Side-chain replacements in a minibinder against a YCII-related domain-containing protein

The surface that the binder covered on its target, a YCII-related domain-containing protein, ran along a helix and across neighbouring strands and loops, mixing charged, polar and hydrophobic side chains. The 94-residue minibinder met it mainly with its first two helices. All structures and binding outcomes described here came from computation, and none was measured.

Target sequence: MTRYLISFNDGAMDHIARAELGDVAEATHAVAQEAMDAGVWVFGAGLERQRASVVATDGVVTDGPYPETKEVIGGFAVVEVATREEALAWAARIAAACRCAQEVREVLPDAVQDEMFRRAGRNR

Starting binder sequence: SEEEDFQKLIRSVERIADSFVRSLVRKAVERLEEAGGFSPEAIEREKREIRRLVRSHAGYMLQIIRGFRLSEEEFERVKERMLRAFREAVRRYL

Each design made one replacement in the current lead, the best binder up to that point.

The first design carried Phe68→Leu, in the loop after the binder's second helix, and its predicted affinity was lower than the start's. The phenylalanine ring had rested against target Met13, Leu21, Val24 and Ala25, whereas leucine reached only Met13 and Leu21. The smaller side chain probably left part of this hydrophobic patch uncovered. The starting binder remained the current lead.

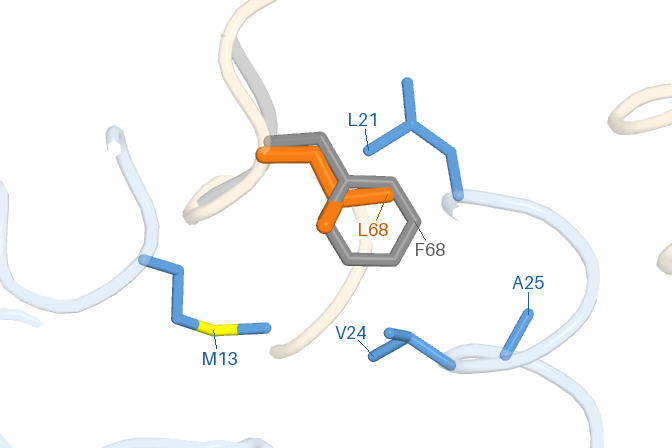
Phe68→Leu, with the old side chain in gray, the new one in orange and target Met13, Leu21, Val24 and Ala25 in blue. Only one of the repeated predictions is pictured each time, with dashes for its possible hydrogen bonds; a bond that most other predictions lack is treated as absent in the text.

Phe20→Asn, in the first helix, was predicted to improve binding. Phenylalanine had lain against target His29 and Met36, while asparagine hydrogen-bonded to target Gln33. Nearby, binder Ser19 gained a hydrogen bond to target His29, and binder Ser23 and Leu24 settled against target Gln33 and Met36, respectively, although binder Lys27 lost its salt bridge to target Asp37. A compact amide may have suited this partly polar face and let the helices fit more closely. This design became the current lead.

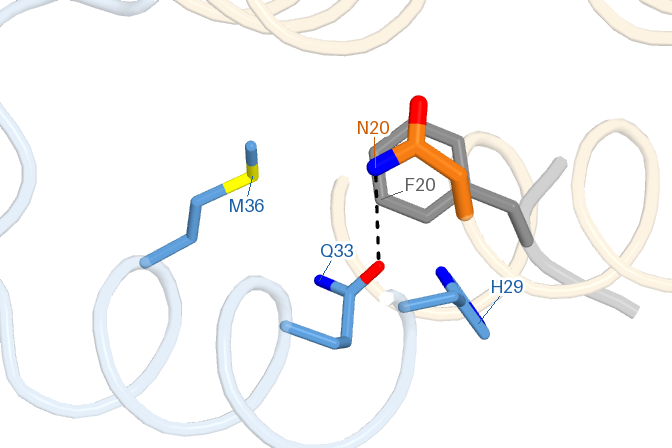
Phe20→Asn beside target His29, Gln33 and Met36.

With Asn20 carried forward, Ile64→Pro in the second helix was predicted to be damaging. Isoleucine had touched target Phe8, Met13 and Thr28, and proline kept only Thr28. Contacts also shifted elsewhere, with salt bridges both lost and regained. Reduced hydrophobic packing was a likely cause, perhaps compounded by proline's tendency to distort helices. Ile64 stayed.

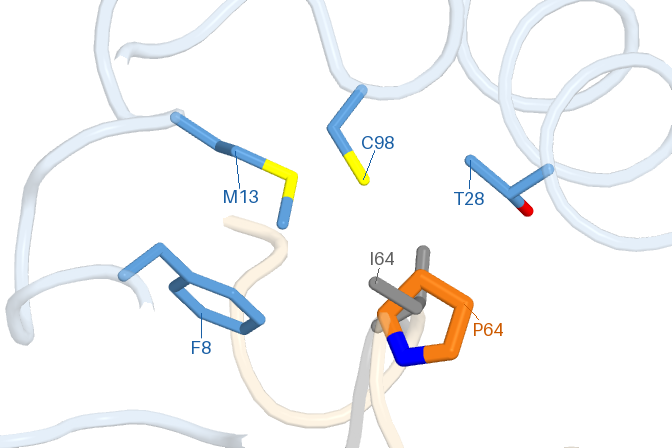
Ile64→Pro with target Phe8, Met13, Thr28 and Cys98.

Asp5→Ala, early in the first helix, left predicted affinity about the same. Either side chain lay against target Arg18 and Ala19, which suggested that the carboxylate added little. The current lead was kept.

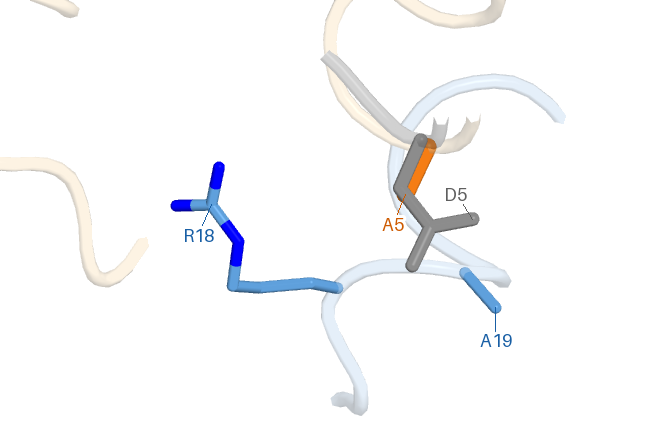
Asp5→Ala next to target Arg18 and Ala19.

Further along that helix, Arg15→Ala was predicted to be tolerated, with no gain to carry forward. Arginine had formed a salt bridge with target Glu26, and alanine made no lasting contact. Surface ion pairs compete with water, which might explain why this one seemed dispensable.

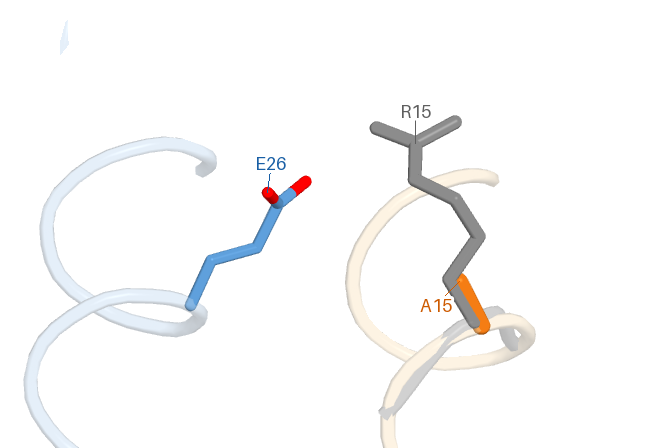
Arg15→Ala opposite target Glu26.

Predicted binding hardly changed with Phe6→Ile, also in the first helix. Phenylalanine had only grazed target Arg18, and isoleucine sat more fully against it, apparently to little effect. The current lead retained Phe6.

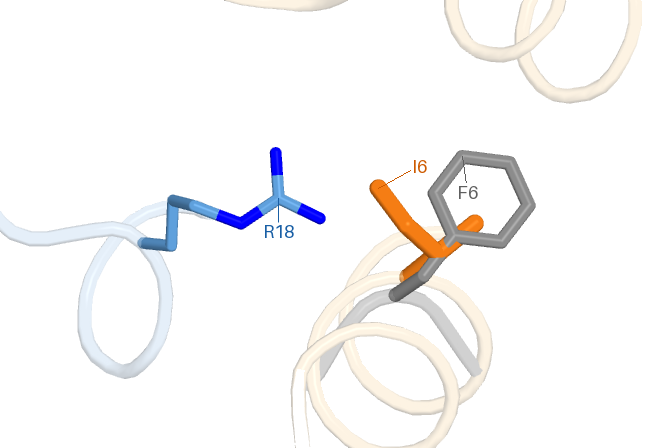
Phe6→Ile near target Arg18.

Met61→Ser, in the second helix, was predicted to impair binding. Methionine had spanned target Ala25 and His29. Serine still touched His29 and hydrogen-bonded to it, but no longer reached Ala25, and binder Ser19 lost its own bond to that histidine. The new polar contact and gains elsewhere seemingly could not replace methionine's nonpolar bulk, and Met61 was kept.

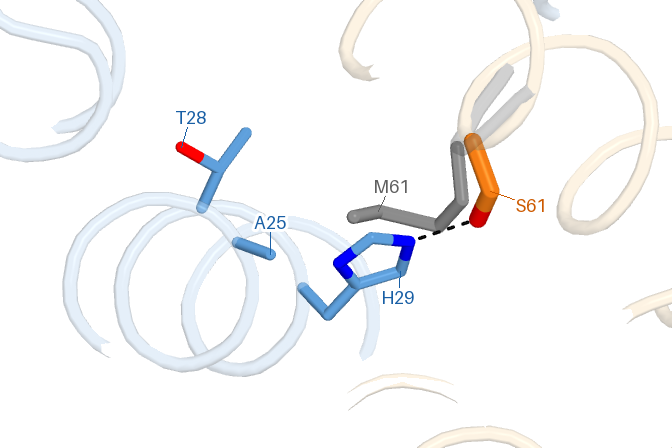
Met61→Ser with target Ala25, Thr28 and His29.

The design with Ile64→Trp had lower predicted affinity than the current lead and was set aside. Tryptophan preserved isoleucine's contacts with target Phe8, Met13 and Thr28 and added target Ile94 and Cys98, so the contacts alone did not explain the result. Taken with the proline design, it suggested a site sensitive to shape, where a large ring might fit only with strain.

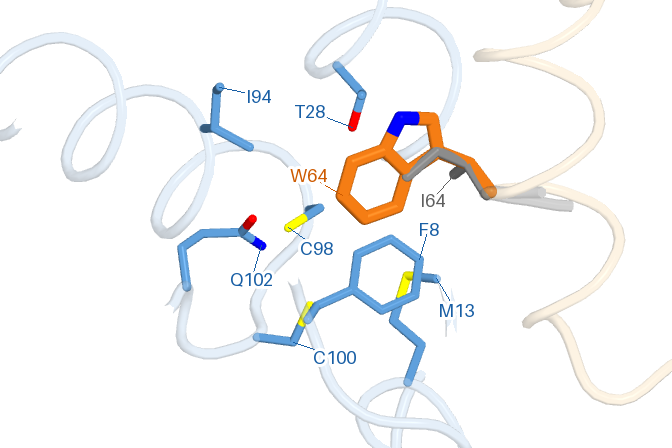
Ile64→Trp among target Phe8, Met13, Thr28, Ile94 and Cys98.

Arg69→Tyr, in the loop after the second helix, was predicted to be neutral. Both residues leaned on target Asp14, and a new contact between binder Leu70 and target Leu21 brought no evident benefit. A positive charge did not appear necessary here, though Arg69 remained in the current lead.

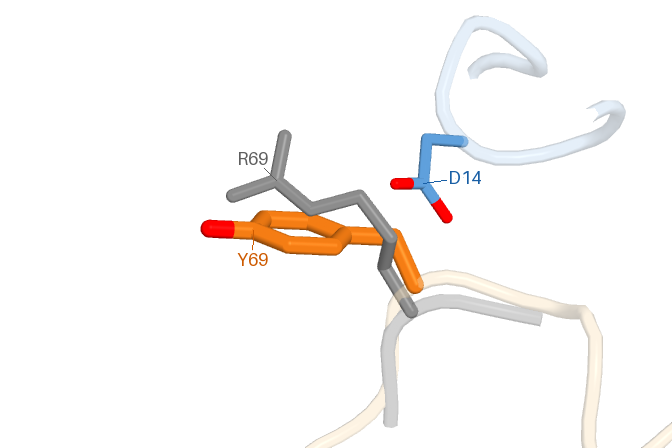
Arg69→Tyr beside target Asp14.

In the second helix, Gly59→Phe was predicted to be tolerated, without improving on the current lead. Glycine had skimmed target Ala45 and Gly46, and the much larger ring still only brushed these and target Gly44. The strand probably offered no hollow for it to fill.

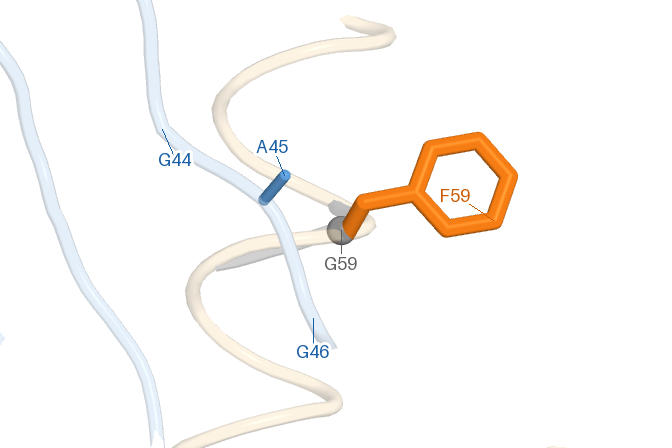
Gly59→Phe alongside target Gly44, Ala45 and Gly46.

Glu2→Asp, at the beginning of the first helix, made no appreciable difference to predicted affinity. The shorter acid kept the packing and backbone hydrogen bond with target Arg18 and added a salt bridge to it. An ion pair at a helix end may have been too exposed to matter, and Glu2 stayed.

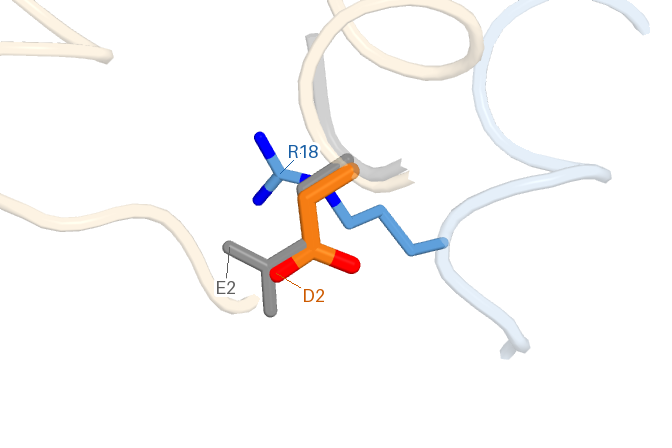
Glu2→Asp with target Arg18.

The charge reversal Arg15→Glu also left predicted affinity level with that of the current lead, and was not adopted. The salt bridge to target Glu26 disappeared, and glutamate found no stable partner. This agreed with the alanine design in suggesting that binder position 15 contributed little.

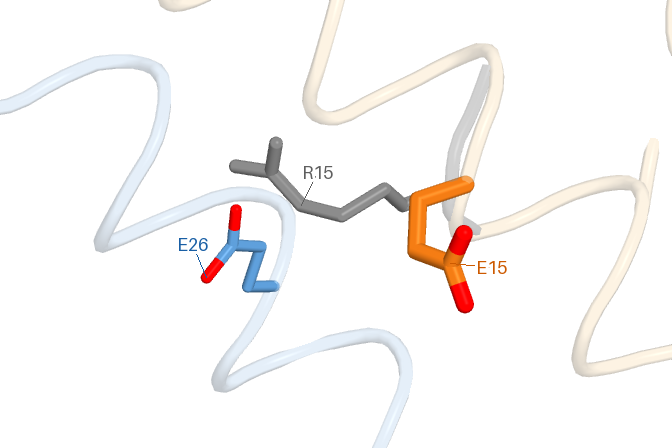
Arg15→Glu opposite target Glu26.

Tyr60→Trp, in the second helix, was predicted neither to improve nor to impair binding. Tyrosine had nestled against target Trp41, Gly44, Phe76 and Ala77. Tryptophan traded the Phe76 packing for a hydrogen bond to that residue's backbone and also reached target Thr28, Ala32 and Ile94. Elsewhere, binder Gln63 gained a hydrogen bond and binder Ser19 lost one. Either aromatic ring seemed adequate, and Tyr60 was retained.

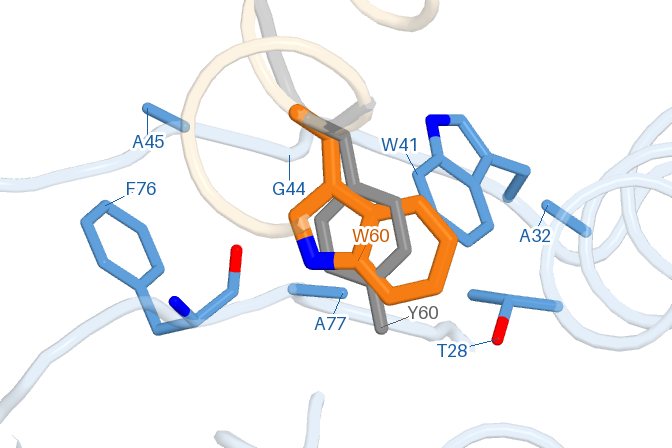
Tyr60→Trp among target Thr28, Ala32, Trp41, Gly44, Phe76, Ala77 and Ile94.

A turn away, His57→Tyr gave about the same predicted affinity as the current lead. Like histidine, tyrosine hydrogen-bonded to target His29 and lay against it and Met36, and it extended to target Ala32 and Trp41. Losses nearby, including the hydrogen bond from binder Ser56 to target Trp41, may have cancelled the gain. His57 stayed.

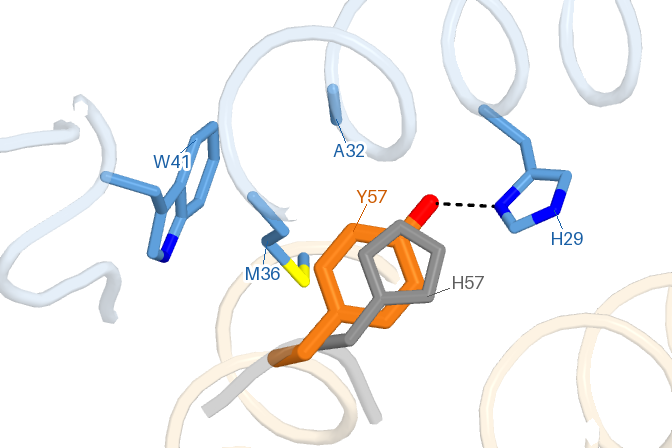
His57→Tyr with target His29, Ala32, Met36 and Trp41.

Leu53→Phe, in the same helix, had little predicted effect. The ring kept leucine's contact with target Met36 and added target Trp41, but binder Leu24 parted from Met36 and binder Ser56 lost its hydrogen bond to Trp41. The larger residue appeared merely to take over from its neighbours and was not carried forward.

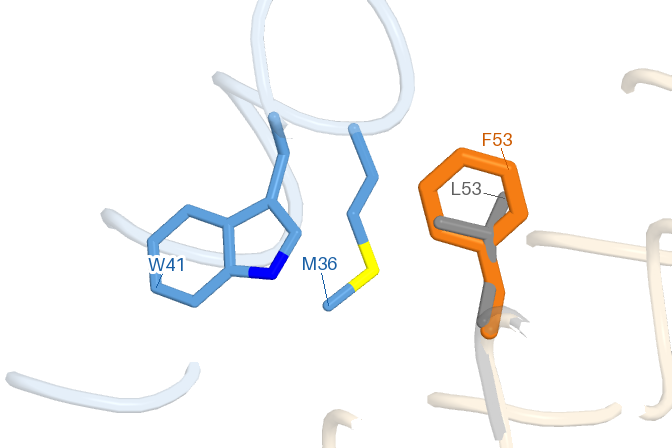
Leu53→Phe beside target Met36 and Trp41.

Gln63→Gly, in the second helix, was predicted to be advantageous. Glutamine had lain over target Gly46, Gly74 and Gly75 and hydrogen-bonded to the backbone of Gly74. Glycine made only glancing contact with target Phe8, Gly46 and Gly74, but binder Gly59 now formed a hydrogen bond with target Gly46, backbone to backbone. Farther off, binder Glu2 gained a salt bridge to target Arg18. Removing the side chain plausibly let the helix sit closer to the target's strand. This design became the current lead.

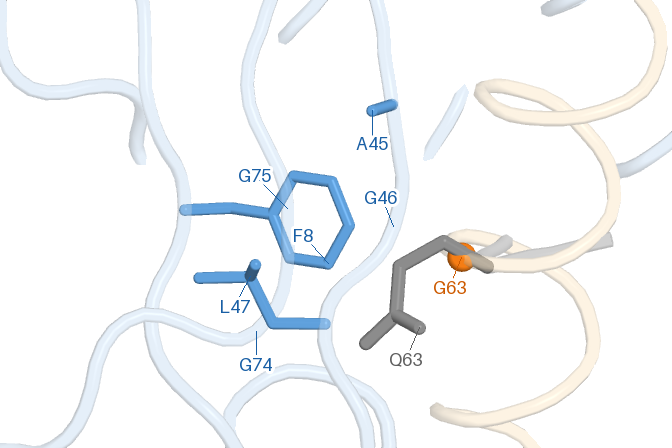
Gln63→Gly with target Phe8, Ala45, Gly46, Leu47, Gly74 and Gly75.

The best design overall thus combined Phe20→Asn and Gln63→Gly. Its predicted affinity was far higher than that of the start, and its interface was modelled with confidence.

Final binder sequence: SEEEDFQKLIRSVERIADSNVRSLVRKAVERLEEAGGFSPEAIEREKREIRRLVRSHAGYMLGIIRGFRLSEEEFERVKERMLRAFREAVRRYL

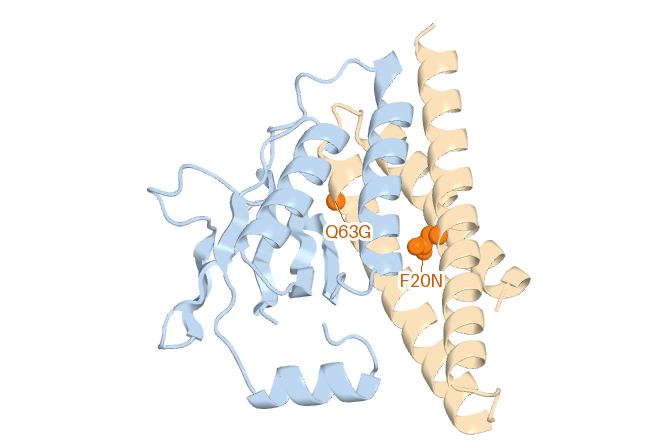
The whole final complex, with the target in pale blue, the binder in pale orange and the replacements Phe20→Asn and Gln63→Gly as orange spheres.

Against this target, the predictions favored a well-fitted hydrophobic centre: binder Phe68 over target Met13, Leu21, Val24 and Ala25, binder Ile64 against target Phe8, Met13 and Thr28, and binder Met61 across target Ala25 and His29. Around it they preferred a small polar residue at binder position 20, facing target Gln33, and glycine at position 63, where the binder passed the target's glycine-rich strands. Binder positions 57 and 60 accepted either aromatic residue tried.

The replacements to avoid, by these predictions, were those that shrank binder positions 61 or 68, or put proline or tryptophan at 64. Extra bulk at binder positions 53 and 59 and altered charges at 5, 15 and 69 made little difference. Additional contacts did not reliably raise predicted affinity, which appeared to depend more on how closely the two surfaces fitted.